# Substitutions in a nanobody directed at a WapI family immunity protein

The target was a WapI family immunity protein from Pseudomonadota, possibly a single domain of it.

Target sequence: MPSFSLGSSETEKVAVTVRNYERAATGDYHDDNWLSVRVEVSAGAFSGKFDAAFLTEDFVGFREQLGALYDSLKGEANFATLEEQLSIRVVGDGRGGLTVTGEAIDQPSIGNKLAFAFAFDQTSLAPVLRELDEITSSFPIRGA

Starting nanobody, numbered sequentially along the chain: EVQLVESGGGLVQAGGSLRLSCVASGITLSLFSTAWYRQPPGNERDWVATILNDVTHYADSVKGRFTVSRDNAKNTLYLQMNSLEPEDTATYYCWDRSNAIWGQGTLVTVSS

The two are predicted to dock like this:
Amino acid sequence: MPSFSLGSSETEKVAVTVRNYERAATGDYHDDNWLSVRVEVSAGAFSGKFDAAFLTEDFVGFREQLGALYDSLKGEANFATLEEQLSIRVVGDGRGGLTVTGEAIDQPSIGNKLAFAFAFDQTSLAPVLRELDEITSSFPIRGA
Amino acid sequence: EVQLVESGGGLVQAGGSLRLSCVASGITLSLFSTAWYRQPPGNERDWVATILNDVTHYADSVKGRFTVSRDNAKNTLYLQMNSLEPEDTATYYCWDRSNAIWGQGTLVTVSS
């Protein structure tokens, strides 16, 4: 099961593992593009993991933005999900330092929220880009 | 700052037409993916239409009646709604994936 991980240590890390499409393709573009995922967050003394559903577009969009950030060292990349269960914002300082901030909610609407923040190194983005390439090639946008 | 602003909602009789606009400011609308969603009263947001890399996709319930389009010069996403039905009554939102931002919404009420 392909996954991407952003982390500076075992206690400062966010990871998303993709299991499968939620359903067999029916020809409904939006419904056909839900992915079953596992989210894991370590934020110092706090950690959590939960299952969620994200869209294929969420991963493709994040890969494009991170690629641009990797090349330019400046700007930001956002991973945001329709049901707002995970947000990740990566901001470059133009000199190779990155700041990762985000929030995870373990259940839609009534879930517990875990906010996280940590530093990350631009040279560590290359593995993340390869991980996202594996996700997007294994689970392409259907009907695109 | 950065925002999306929907407009063009209102009260219309069944069978009528409306054109919604979503104007972006502080950002350029994403060429990757922008979409319209709607929230009927007392219900969750439902997907309506997406432009993905200039290819349009529609929910079955609006296919043939609604058209999504984009004007890059005006930094605006449009939703042309024809043959409106009472079931189309909702607050309509635009969503820009790259900037992770929703608009504030515009209310469409379709009377029978």

All structures and binding effects here were computed rather than measured, and may be mistaken.

Trial 1. Predicted affinity after the substitution of T to S at position 50 turned out far lower than that of the parent, the best design so far. T50, in the binder's CDR2, had only grazed target Y29 and E57, yet the variant could not be placed reliably on the target. Serine keeps the hydroxyl and lacks only a methyl group, so that methyl may have provided useful packing.

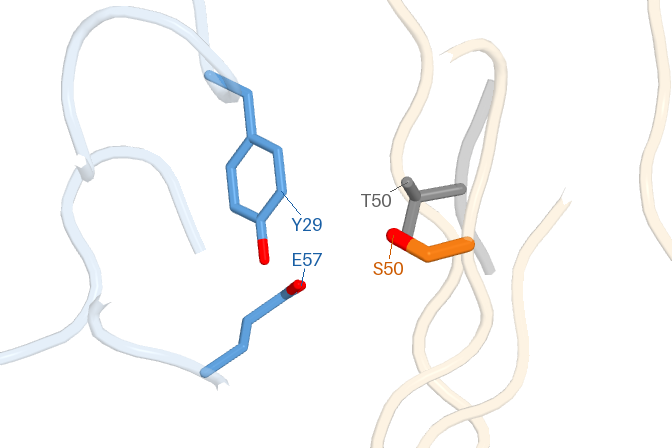
T to S at position 50 beside target Y29 and E57, with the old side chain gray, the new one orange and target residues blue. These views use one predicted model apiece and draw its polar contacts as dashes; only those that persist from model to model count as bonds in the text.

Trial 2. The binder with T to S at position 50 and W to E at position 95 was expected to bind far less avidly than the parent. W95, in CDR3, had lightly touched target A80, and no dependable complex emerged for the variant. Because S50 alone had been enough to cause such a loss, the effect of exchanging the aromatic ring for an acid could not be judged.

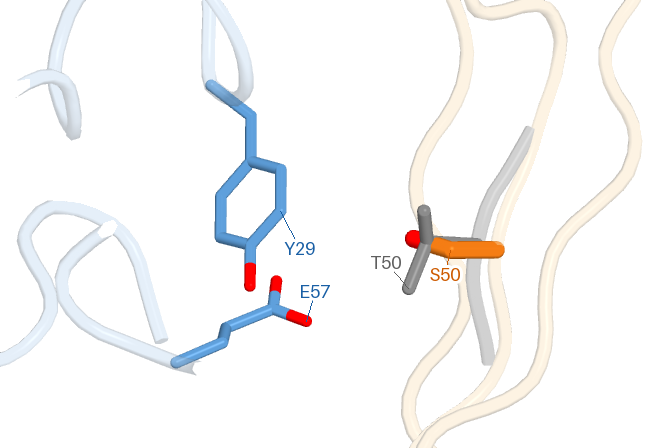
T to S at position 50 near target Y29 and E57, with the variant laid onto the parent's pose.

Trial 3. Introducing R to M at position 97 gave much looser binding in the model. R97, in CDR3, had lain against target E57 and formed salt bridges with E57 and D58, neighbors on a helix. With methionine the binding mode became uncertain. A nonpolar chain probably offered these acids nothing to make up for the lost pairing.

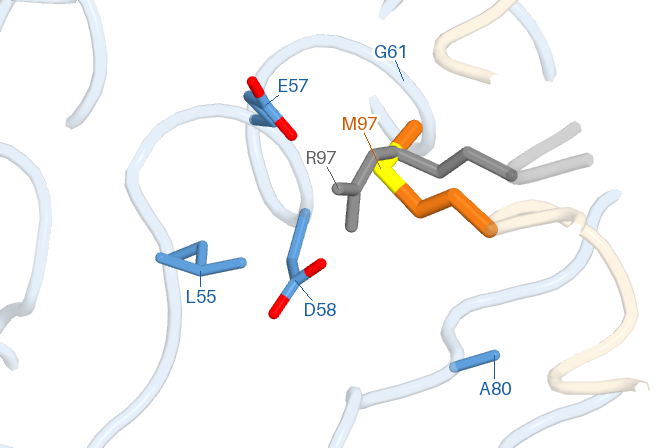
R to M at position 97 among target L55, E57, D58, G61 and A80.

Trial 4. For R to A at position 97 with S to I at position 98, the prediction was that binding went sharply down. Alanine removed the group that had paired with target E57 and D58. Isoleucine put a hydrocarbon where S98, also in CDR3, had brushed the polar target residues Q65 and N78. The variant had no convincing fit, and either change could have been responsible.

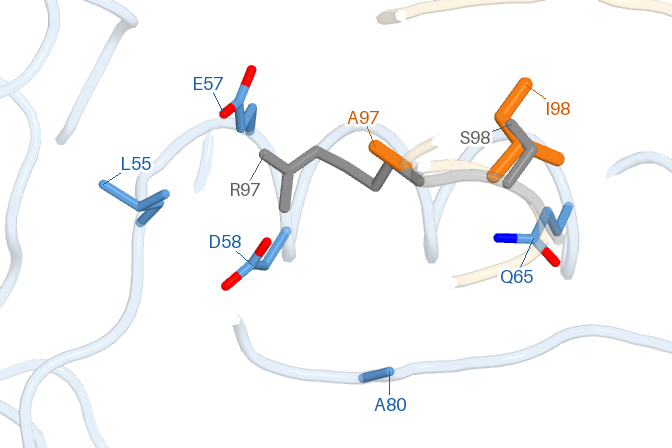
R to A at position 97 and S to I at position 98, with target L55, E57, D58, Q65 and A80.

Trial 5. The computed affinity for R to K at position 97 marked a steep decline from the parent. Lysine preserved the charge that had faced target E57 and D58, but the complex was no longer well defined. Positive charge alone therefore seemed insufficient. Lysine is shorter than arginine and lacks its flat array of hydrogen-bond donors, which may have mattered here.

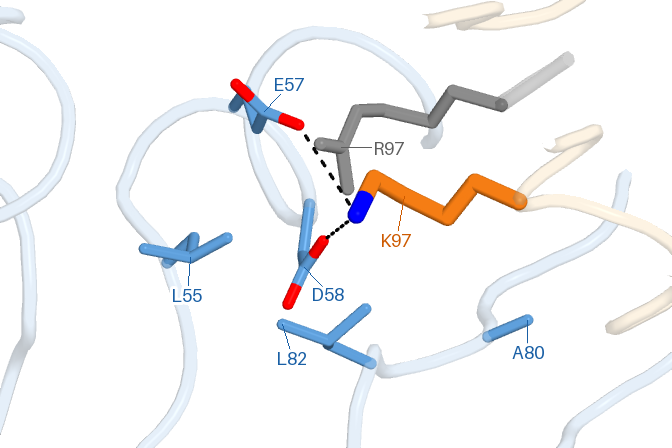
R to K at position 97 among target L55, E57, D58, A80 and L82.

Trial 6. Predicted affinity after H to D at position 57 and R to N at position 97 turned out far lower. The binder's H57, in CDR2, had rested against the ring of target Y29, and aspartate offered little surface for that role. Asparagine, short and neutral, could not reproduce the salt bridges to target E57 and D58. No reliable arrangement was found, and the two effects could not be separated.

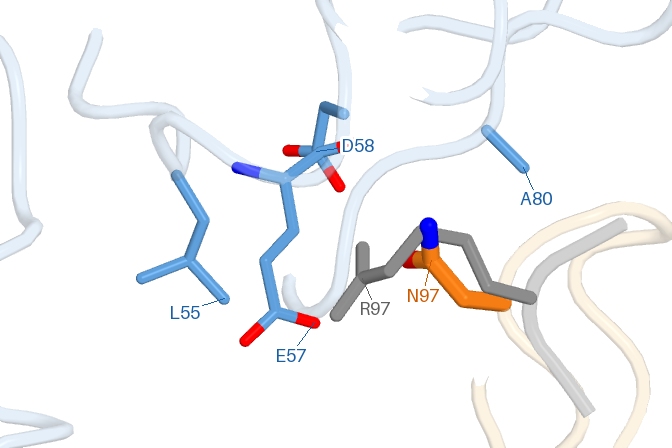
R to N at position 97 near target L55, E57, D58 and A80, with the variant laid onto the parent's pose.

Trial 7. The binder with T to H at position 50 was expected to bind much less avidly than the parent. The light contacts of T50 with target Y29 and E57 gave way to an uncertain placement. With both a smaller residue and a larger ring disfavored, the site appeared closely matched to the shape of threonine.

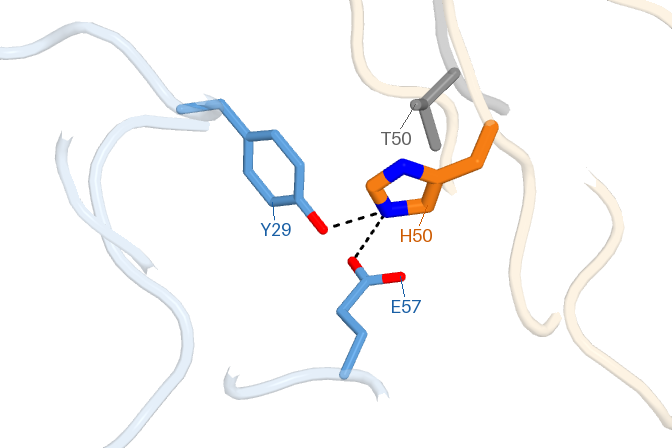
T to H at position 50 beside target Y29 and E57.

Trial 8. Introducing S to H at position 98 gave far looser modelled binding. Serine had sat at the edge of contact with target Q65 and N78, whereas the histidine variant found no settled position. Histidine can also form hydrogen bonds, so its bulk was a likelier difficulty than a want of polarity.

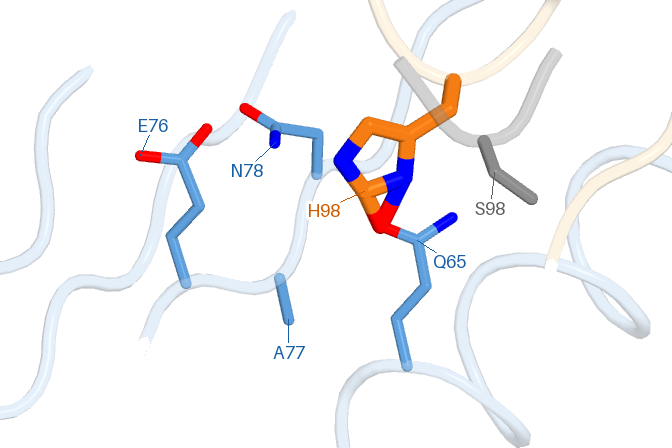
S to H at position 98 near target Q65, E76, A77 and N78.

Trial 9. For S to T at position 98, the prediction was that binding went up. Where serine had only skimmed target Q65 and N78, T98 made a backbone hydrogen bond with Q65, although binder F32 lost its packing against target E64. Threonine remains small and polar, and its branch may have steadied the loop in a shape suited to that bond. This variant became the parent.

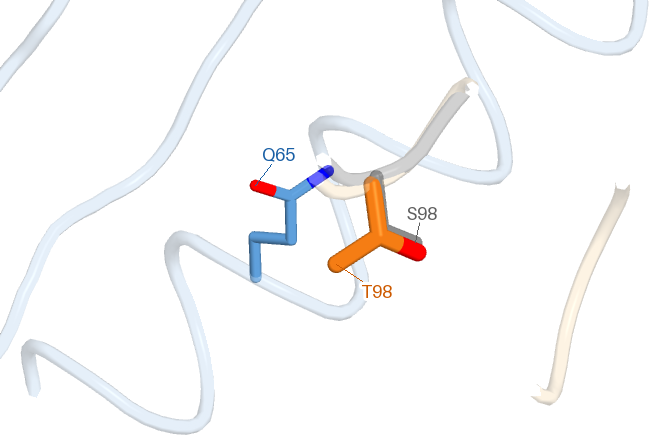
S to T at position 98 beside target Q65.

Trial 10. The computed affinity for R to G at position 97 fell far below that of the new parent. R97 had both packed against and formed salt bridges with target E57 and D58, and the glycine variant could not be positioned with any certainty. Removing the side chain eliminated those contacts and may also have made CDR3 more flexible.

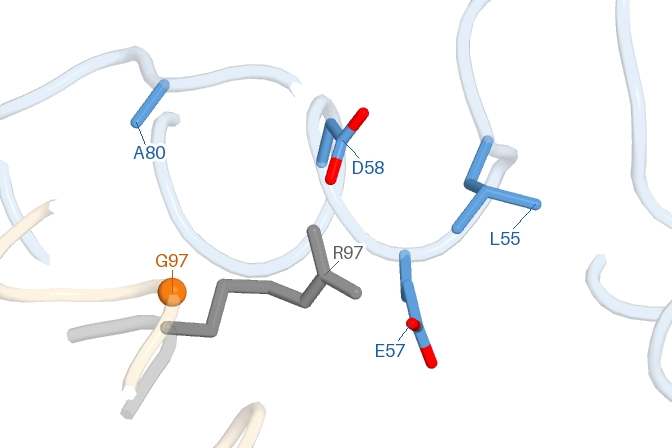
R to G at position 97 among target L55, E57, D58 and A80.

Trial 11. Predicted affinity after N to D at position 99 turned out much lower. N99, in CDR3, had made only glancing contact with N78 on a target strand, but the variant yielded no trustworthy complex. Aspartate has nearly the same shape, so the cause may have been the lost amide donor or the new negative charge near target E76.

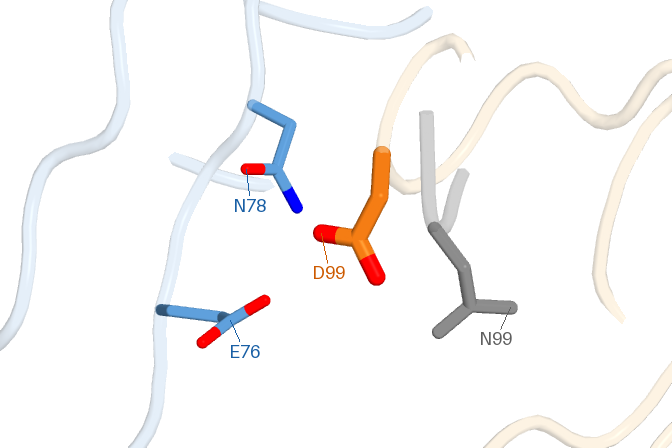
N to D at position 99 near target E76 and N78, with the variant laid onto the parent's pose.

Trial 12. The binder with H to E at position 57 and N to L at position 99 was expected to bind far less avidly than the parent. Glutamate replaced the ring that had lain against target Y29 and brought an acid near target D28. Leucine removed the amide beside target N78. The binding mode was unresolved, and neither substitution could be singled out.

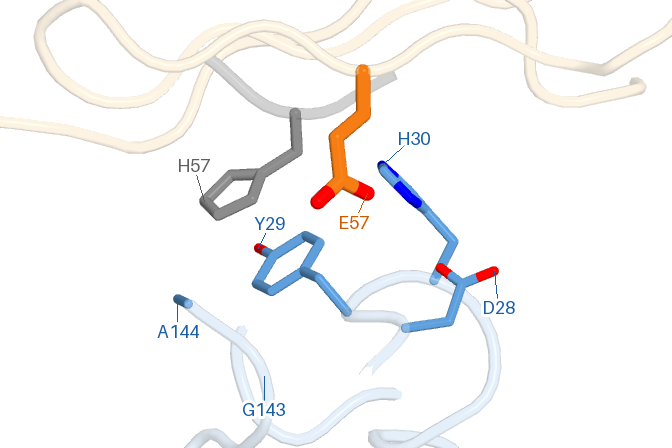
H to E at position 57 near target D28, Y29, H30, G143 and A144.

Trial 13. Introducing T to I at position 98 gave much looser binding in the model. T98 had made the backbone hydrogen bond with target Q65, and the isoleucine variant lacked a credible fit. Both residues branch close to the backbone, so branching alone was not enough. The position seemed to call for small size, a hydroxyl, or both.

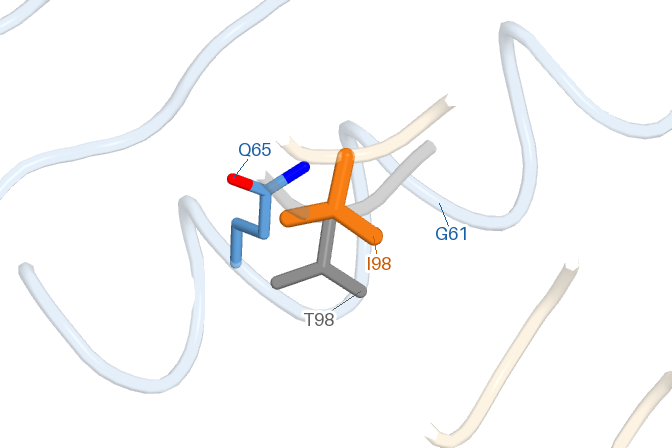
T to I at position 98 beside target G61 and Q65.

Trial 14. For T to P at position 50, the prediction was that binding went steeply down. In this parent T50 packed against target Y29, while the proline variant had no dependable placement. Proline lacks threonine's shape, like the other replacements here, and its constrained backbone may also have distorted the start of CDR2.

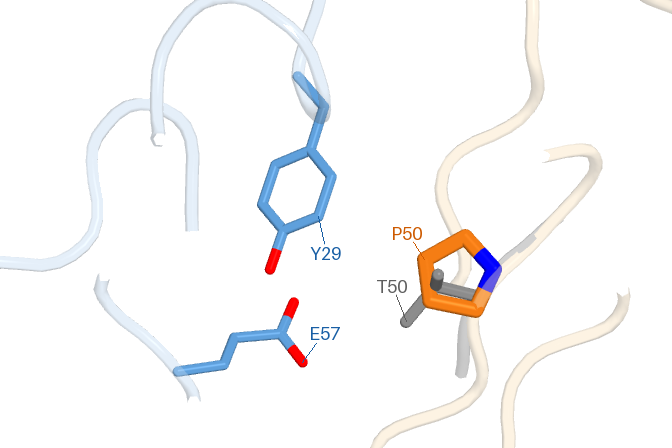
T to P at position 50 near target Y29 and E57, with the variant laid onto the parent's pose.

Trial 15. The computed affinity for N to Y at position 53 with R to Q at position 97 marked an improvement over the parent. N53, in CDR2, had made no lasting contact, but the longer tyrosine formed a hydrogen bond with target E64. Q97 gave up the salt bridges and only grazed target E57, D58 and G61. Elsewhere, binder F32 gained packing against target I141, and W95 against target L82. The salt bridges were thus dispensable in this setting, perhaps because the new contacts compensated or because glutamine remained a fairly long, polar neighbor for the acids. Neither substitution was tested alone, and both were carried forward.

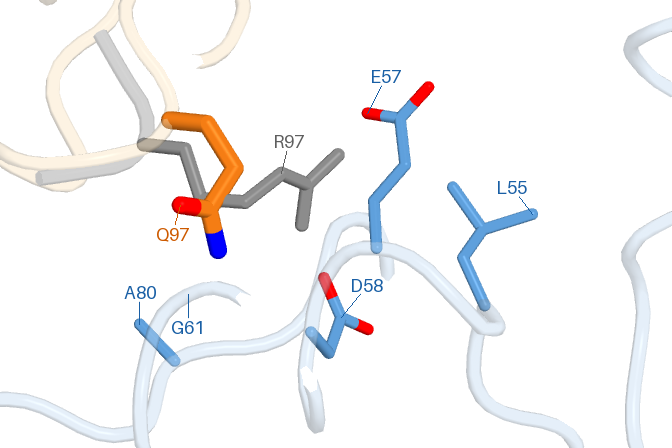
R to Q at position 97 among target L55, E57, D58, G61 and A80.

Trial 16. Predicted affinity after L to T at position 31 turned out higher. Neither residue at this CDR1 position made steady contact with the target, and the neighboring F32 lost its packing against target I141. The contacts did not explain the gain, and the substitution was retained in the next parent.

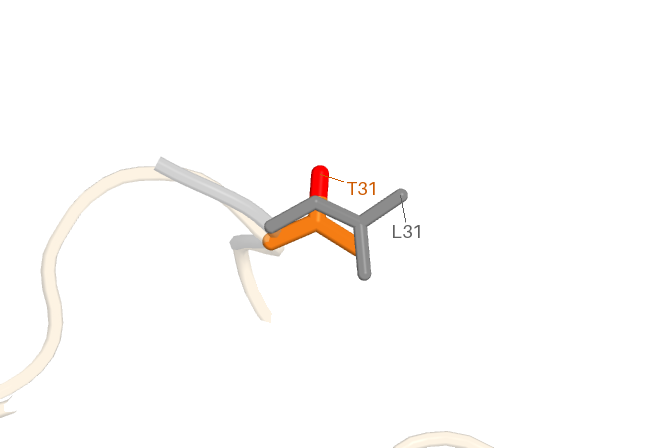
L to T at position 31, with no target residue close enough to be drawn.

Trial 17. The binder with Y to R at position 53 was expected to bind less avidly than the parent. The hydrogen bond from Y53 to target E64 became a salt bridge, but the parent was still preferred. An exposed ion pair competes with water, and a flexible arginine costs more to immobilize than a tyrosine, which may explain why matching the charge did not help.

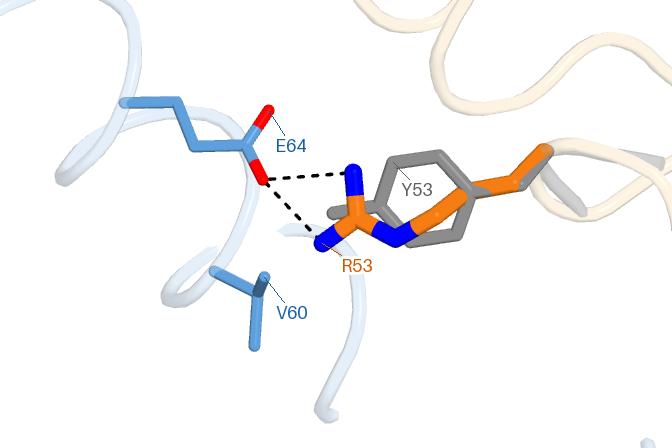
Y to R at position 53 beside target V60 and E64.

Trial 18. Introducing S to H at position 33 gave far looser modelled binding. S33, in CDR1, had formed a hydrogen bond with target E57 since the starting design, and with histidine the complex became ill defined. The ring was probably too large for the space that the serine hydroxyl had occupied.

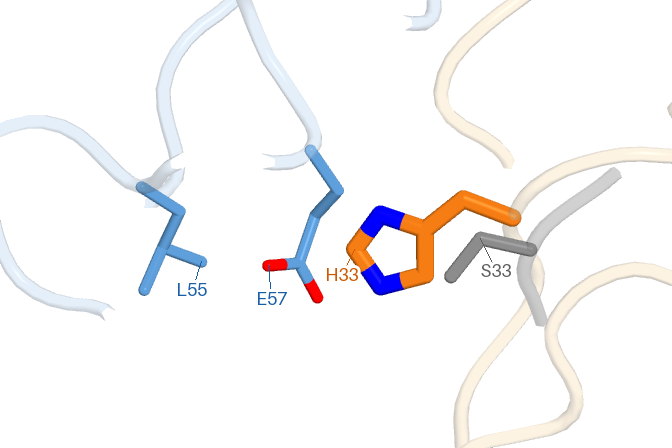
S to H at position 33 beside target L55 and E57.

The best design came from trial 16 and carried L to T at position 31, N to Y at position 53, R to Q at position 97 and S to T at position 98. It was predicted to bind far better than the starting nanobody, with a confidently modelled interface.

Final sequence: EVQLVESGGGLVQAGGSLRLSCVASGITLSTFSTAWYRQPPGNERDWVATILYDVTHYADSVKGRFTVSRDNAKNTLYLQMNSLEPEDTATYYCWDQTNAIWGQGTLVTVSS

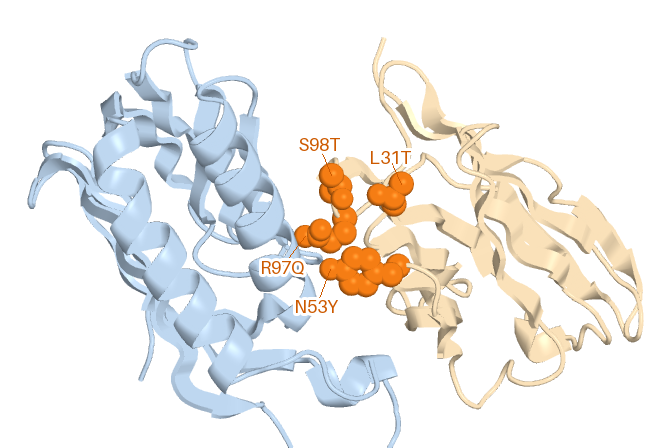
The whole final complex, with the target pale blue, the binder pale orange and the side chains that differ from the start as orange spheres.

Along the target's helical stretch from E57 to Q65, the predictions favored neutral hydrogen-bonding partners: binder S33 for E57, Y53 for E64, and T98, through a backbone bond, for Q65. Binder F32 covered E57, V60 and G61. Target Y29 and H30 were met by rings and compact side chains, with binder W47, T50, L52 and H57 against Y29, and Y37 and W47 against H30. L52 also reached target E57, I141 and A144. Target L82 lay against the aromatic Y37, W95 and W102, while Y37 and W102 added hydrogen bonds to target H30 and E84, respectively. Several of these binder residues were never varied, so their roles rest on the modelled structure alone.

The predictions disfavored histidine at binder position 33, histidine or isoleucine at 98, aspartate at 99 and every replacement tried for T50. Acids at 57 and 95 appeared only in unfavorable pairs and remain unproven. Despite the acidic surface, positive charge was no general remedy, since lysine at 97 and arginine at 53 both lowered predicted binding. Position 97 was best served by arginine or, alongside Y53, glutamine, and threonine was preferred to leucine at 31 for reasons the contacts did not reveal.